# Editing a minibinder against hydroxymyristoyl-ACP dehydratase

The target is hydroxymyristoyl-ACP dehydratase from Niabella soli.

Target sequence: MLPYLPQRAPFVMVQTLEQCDATSATTQFLVPEGNILVAEGLFTEPGLVENIAQTAAAHMGYICRQENKPVPVGFIGAVQQLKIARLPKAGELLTTTITVKNQIFNATIVEGTISIQEAVIASCEMRIFTAG

Starting binder, the first template: MKVIVYGRKIEGNVYPQIFIKEDDDGKYSVSVVESEDVKDLDEAREKILEILREKGVDVEKLEVLKRTEDALLLRIR

A model of the two together, with the target as the first chain:
Amino acid sequence: MLPYLPQRAPFVMVQTLEQCDATSATTQFLVPEGNILVAEGLFTEPGLVENIAQTAAAHMGYICRQENKPVPVGFIGAVQQLKIARLPKAGELLTTTITVKNQIFNATIVEGTISIQEAVIASCEMRIFTAG
Amino acid sequence: MKVIVYGRKIEGNVYPQIFIKEDDDGKYSVSVVESEDVKDLDEAREKILEILREKGVDVEKLEVLKRTEDALLLRIR
């Protein structure tokens, strides 16, 4: 986990990288009660967005490490088509998958989905920029 | 309507992330704003309030859900 993420506690929104290949990655995150983006016992909308973004960062980190390249810092540039069926409670386990849809210059477009017990609770398209 | 604002801290800099949920009929609209000129969450908050006022949001109805050194979460009541 740590080698693939530029963020450190308390701003970590993924815990484990479960699967990763050239175009996709899947992570898991057990939502802690004291997480910085938990309010009133619920993991809030920016938490879901960060969870997807950090899954994409973990994907990039894994790929860069496999290619023996430095891992760039990534930024969220745009979030589109955000759909949220419900907010997770603290204590729920999120399983998040991103798929790379396009990569142009320093921008990567991913689709991300978050599931709890195999039910999709949120999804979006995200544009991520990297700084060299 | 929920407006969620937080500052993402990267290498000592604060990058505001604005999540404006305009929930008409269950649809979400999200805007992300980066500002390289702000030095802390308080400056980020003031810039974000300016943006929200320009969008017609009644900032007098915002309440603080959570404030830490690295994040500010707001909600419209």

All structures here are computer-generated, and effects on binding are predicted from them rather than measured.

## The binder's fourth and fifth strands

What happens when the binder takes R67I and A71E together?

Result: The pair is predicted to be deleterious. Binder R67 has no stable target contact, while A71 rests against target I36. A charged glutamate may suit that hydrophobic neighbor poorly, but the variant cannot be docked reliably, and neither edit is tested alone.

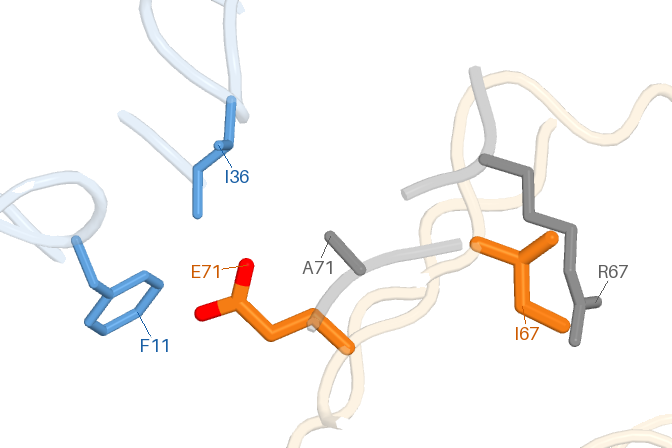
The R67I and A71E edits with target F11 and I36, showing old side chains in gray, new ones in orange and target residues in blue. Here and below, any dashes link polar atoms that lie close in one sampled model; the text follows the consensus of the predictions, so the two can differ.

## Along the third strand

How does V30W fare on the binder's third strand?

Result: The edit is predicted to be neutral, so the template stays. Binder V30 touches target V79 and L82, whereas tryptophan keeps only V79. The binder shifts, and its V32 loses target I76. The extra bulk brings no new partner.

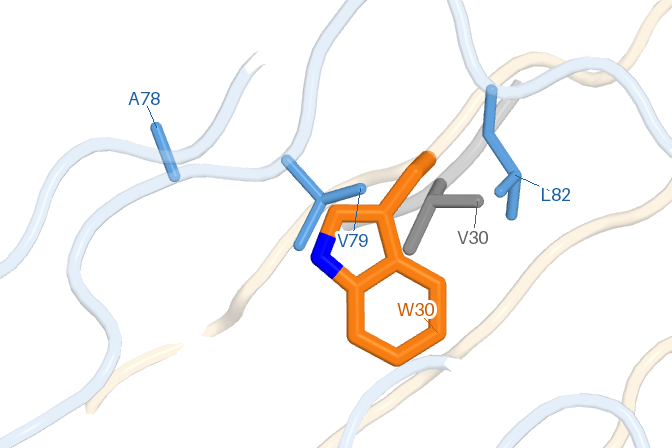
V30W beside target A78, V79 and L82.

What does V32W do farther along this strand?

Result: It is expected to help, and this variant becomes the template. Valine reaches only target I76, while tryptophan also covers L2, A78 and V79. As the pose adjusts, binder F19 meets target E45 and L82, and binder G26 forms a backbone hydrogen bond with target I84. The gain may come from the broader hydrophobic contact, the new seating or both.

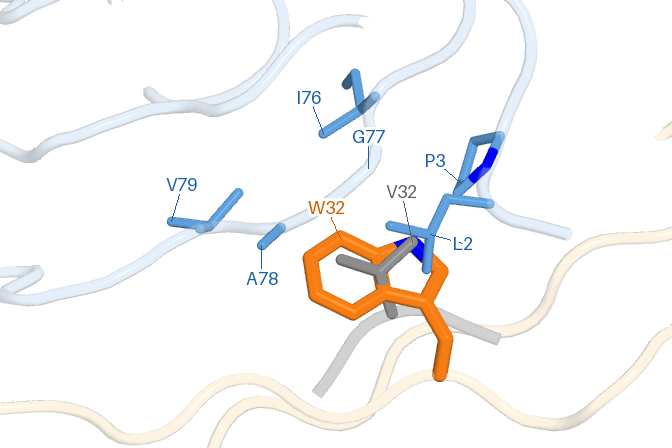
V32W with target L2, P3 and I76 through V79.

What follows from Y28R in the same strand?

Result: Binding is predicted to diminish sharply. Binder Y28 hydrogen-bonds to target E45, lies against E45, L82 and I84, and pairs its backbone with L82. Arginine could in principle pair with the glutamate, but probably replaces the ring poorly between hydrophobic side chains. The model finds no convincing placement for this variant.

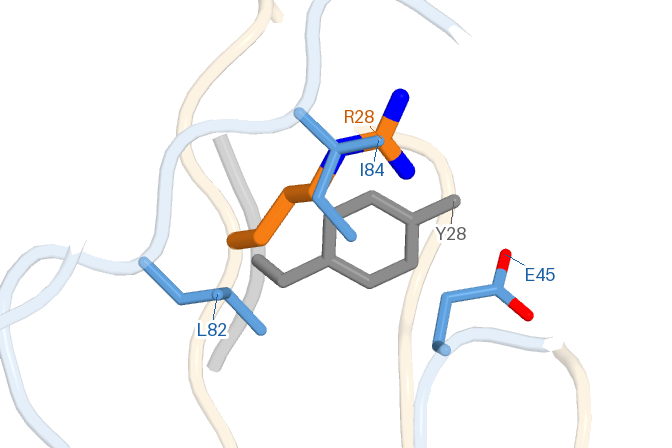
Y28R near target E45, L82 and I84.

How does the binder respond to E34L, also on the third strand?

Result: The variant ranks far lower. Either side chain only grazes target M1. Elsewhere, binder K66, D70 and L73 gain target A39, P10 and L37, respectively, but binder F19 loses target E45 and L82, and the backbone bond from binder G26 to target I84 disappears. Those losses may matter, though the local contacts do not explain them.

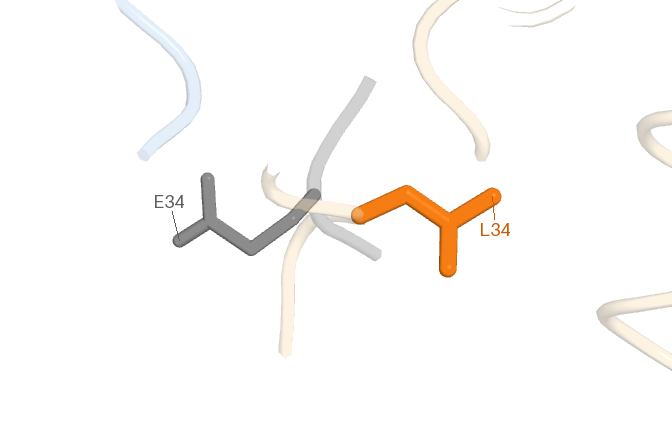
E34L with the old binder laid onto the new pose and no target residue close enough to draw.

What comes of combining V30A with R75N, on the fifth strand?

Result: Together they are expected to hurt. Alanine keeps target V79 but loses L82, and asparagine gives up binder R75's salt bridge to target E40. The pose shifts, breaking the bond between binder G26 and target I84, though it also separates the like charges of binder E63 and target E40. Either edit could be responsible.

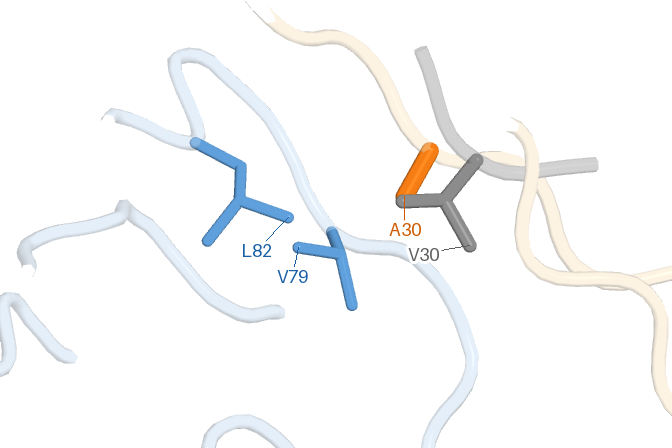
V30A beside target V79 and L82.

## The first two strands and the loop by target I36

What is the effect of P16V in the binder's second strand?

Result: It is predicted to boost binding greatly and is carried into the template. Neither residue makes a lasting target contact, and the only other difference is that binder E63 no longer sits near the like-charged target E40. The contacts do little to explain so large a gain. Valine may regularize the strand, since it favors sheets and has the backbone NH that proline lacks.

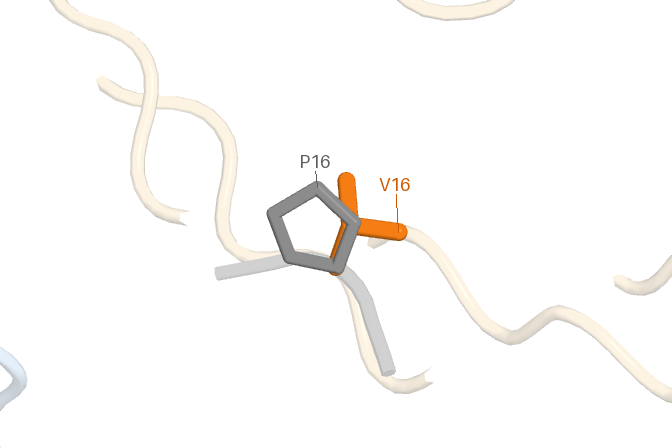
P16V, with no target residue near enough to draw.

How does T68D affect the loop after the binder's fourth strand?

Result: The ranking is essentially unchanged, and the edit is not kept. Threonine and aspartate both touch target I36, suggesting that this loop contact can accommodate a small charged side chain.

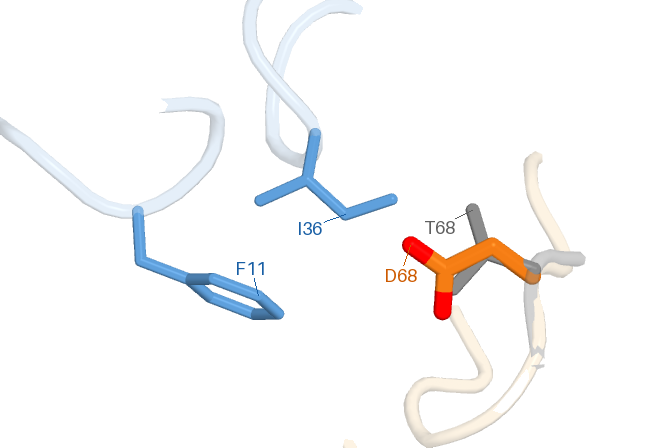
T68D with target F11 and I36.

What happens with I4L and R8F, both in the first strand?

Result: By the model, this variant is much less likely to bind. Leucine adds target E45 to isoleucine's contact with P46, and phenylalanine adds target L5, P6 and I36 to arginine's contact with F11. The binder shifts, and its Y6 gains a hydrogen bond to target E50 but loses L37. Binder K2 loses its salt bridge to target E45, and binder Y15 leaves target L2. The added packing may not repay these losses, though the edits cannot be judged separately.

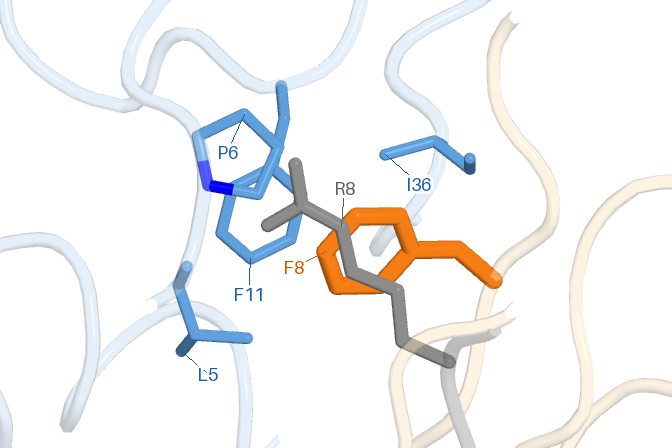
R8F among target L5, P6, F11 and I36.

What does I4Y do on its own?

Result: It is predicted to be strongly deleterious. Tyrosine spreads from target P46 onto T44 and E45, and binder R8 gains a salt bridge to target E50. Yet the bridge between binder K2 and target E45 breaks again. Both replacements for binder I4 touch E45, so they may crowd out the lysine.

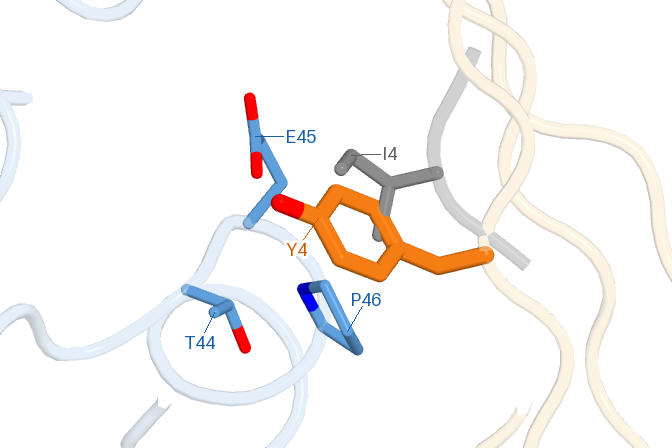
I4Y against target T44, E45 and P46.

How does F19R fare in the second strand?

Result: The edit is expected to hurt badly. Binder F19 nestles against target E45, P46, V49 and L82, a largely hydrophobic patch. With arginine, no reliable pose emerges. Burying a charge there probably costs more than a nearby glutamate can return.

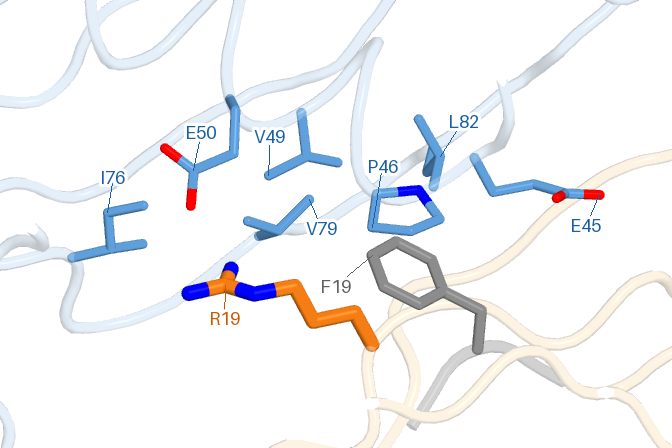
F19R, with the variant laid onto the earlier design's pose, near target E45, P46, V49, E50, I76, V79 and L82.

## The edge facing target I76 to I84

What is the effect of Y28L on the binder's third strand?

Result: This variant ranks much lower. Leucine retains the contacts with target E45, L82 and I84 and the backbone bond to L82, but cannot make tyrosine's side-chain hydrogen bond to E45. Binder K66 gains target I36. Hydrophobicity alone seems insufficient here, with the ring, its hydroxyl or both making the difference.

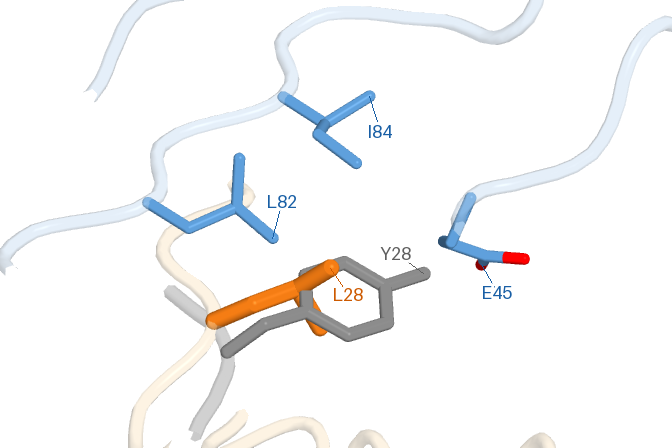
Y28L beside target E45, L82 and I84.

What does G26W do in the loop before that strand?

Result: Its predicted effect is neutral, and the template stands. Glycine bonds to the backbone of target I84. Tryptophan instead takes over much of binder Y28's role, touching target E45, L82 and I84 and bonding to L82's backbone. Y28 loses its hydrogen bonds and moves toward target I76 and A78, while binder D25 forms a salt bridge with target K83. The strand appears to slide, letting one aromatic ring stand in for another.

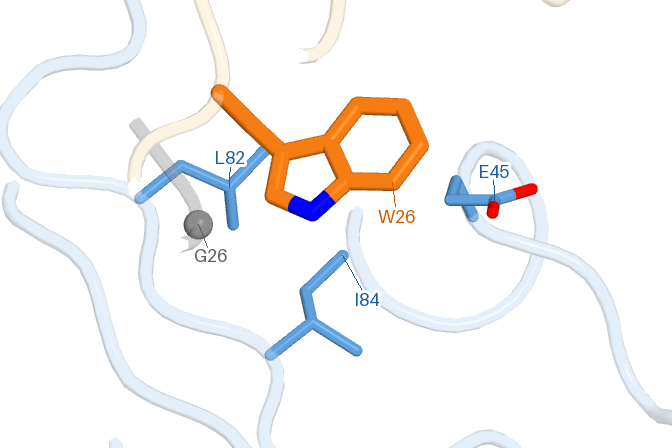
G26W with target E45, L82 and I84, and the old binder laid onto the new pose.

What comes of pairing G26D with I10V in the first strand?

Result: Predicted binding hardly changes, so neither edit is retained. Aspartate preserves the backbone bond to target I84 and also leans against that residue. Valine drops binder I10's faint contact with target L5. Binder I4 loses target P46, and binder A71 loses target F11 and I36, so gains and losses may roughly cancel.

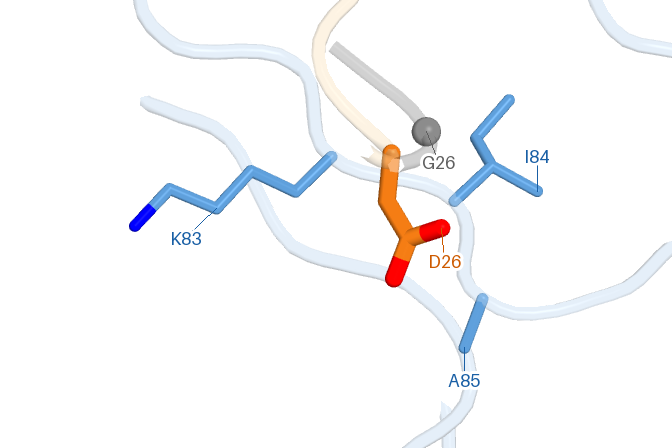
G26D near target K83, I84 and A85.

How does the binder fare with W32V plus K47L, in its first helix?

Result: The combination is predicted to be beneficial and becomes the template. Restoring valine gives up target L2, A78 and V79, keeping I76. Binder position 47 has no steady target contact before or after. Binder Y6, K66 and D70 gain target E50, I36 and F11, respectively. Neither edit can take sole credit, but the tryptophan that helped earlier is dispensable in this background.

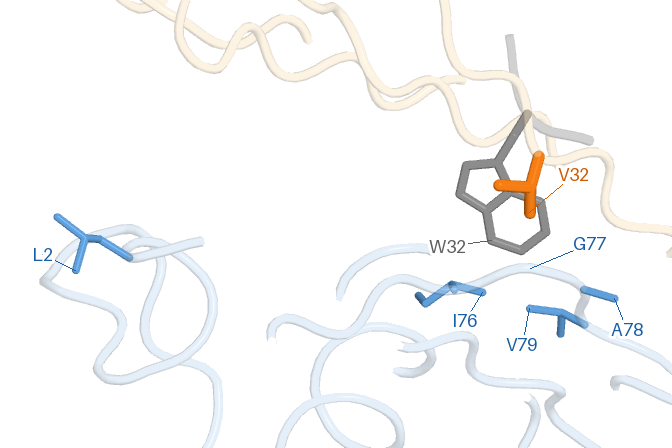
W32V with target L2 and I76 through V79.

What follows from Y28D together with R75V?

Result: The model makes binding far less likely. Aspartate keeps only a contact with target L82, losing both of tyrosine's hydrogen bonds, and may be repelled by target E45. Valine removes the salt bridge to target E40, and binder F19 loses target P46 and V49. A new bridge from binder R8 to target E50 apparently cannot compensate. The outcome fits the other Y28 edits, though R75V may contribute.

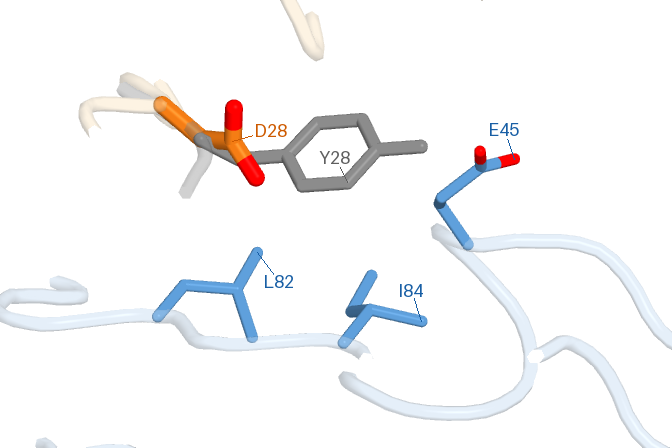
Y28D near target E45, L82 and I84.

## The whole interface

The best design is the template produced by W32V and K47L. It ranks far above the start and has a confidently modelled interface. Because position 32 returns to valine, only P16V and K47L distinguish it from the starting binder, and neither site makes a steady target contact.

Final binder: MKVIVYGRKIEGNVYVQIFIKEDDDGKYSVSVVESEDVKDLDEARELILEILREKGVDVEKLEVLKRTEDALLLRIR

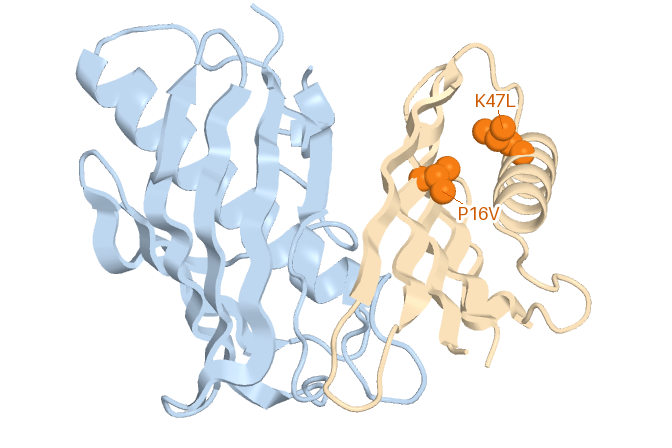
The final complex, with the target pale blue, the binder pale orange and side chains that differ from the start as orange spheres.

The predictions favor aromatic side chains around target E45 and L82. Binder F19 covers these along with P46 and V49, while binder Y28 adds contact with target I84, a hydrogen bond to E45 and backbone pairing with L82. Valines suffice at binder positions 30 and 32, facing target V79, L82 and I76, and valine is strongly preferred to proline within the strand at position 16.

The favored designs also keep salt bridges from binder K2 to target E45 and from binder R75 to target E40, although R75 is never edited alone. Isoleucine at binder position 4 appears to leave room for the K2 bridge. Binder A71 keeps a small nonpolar side chain beside target I36, while loop positions 26 and 68 are more tolerant.

The model argues against arginine at binder position 19, the tested nonaromatic replacements for Y28, leucine in place of E34, and extra packing that comes at the expense of the K2 salt bridge.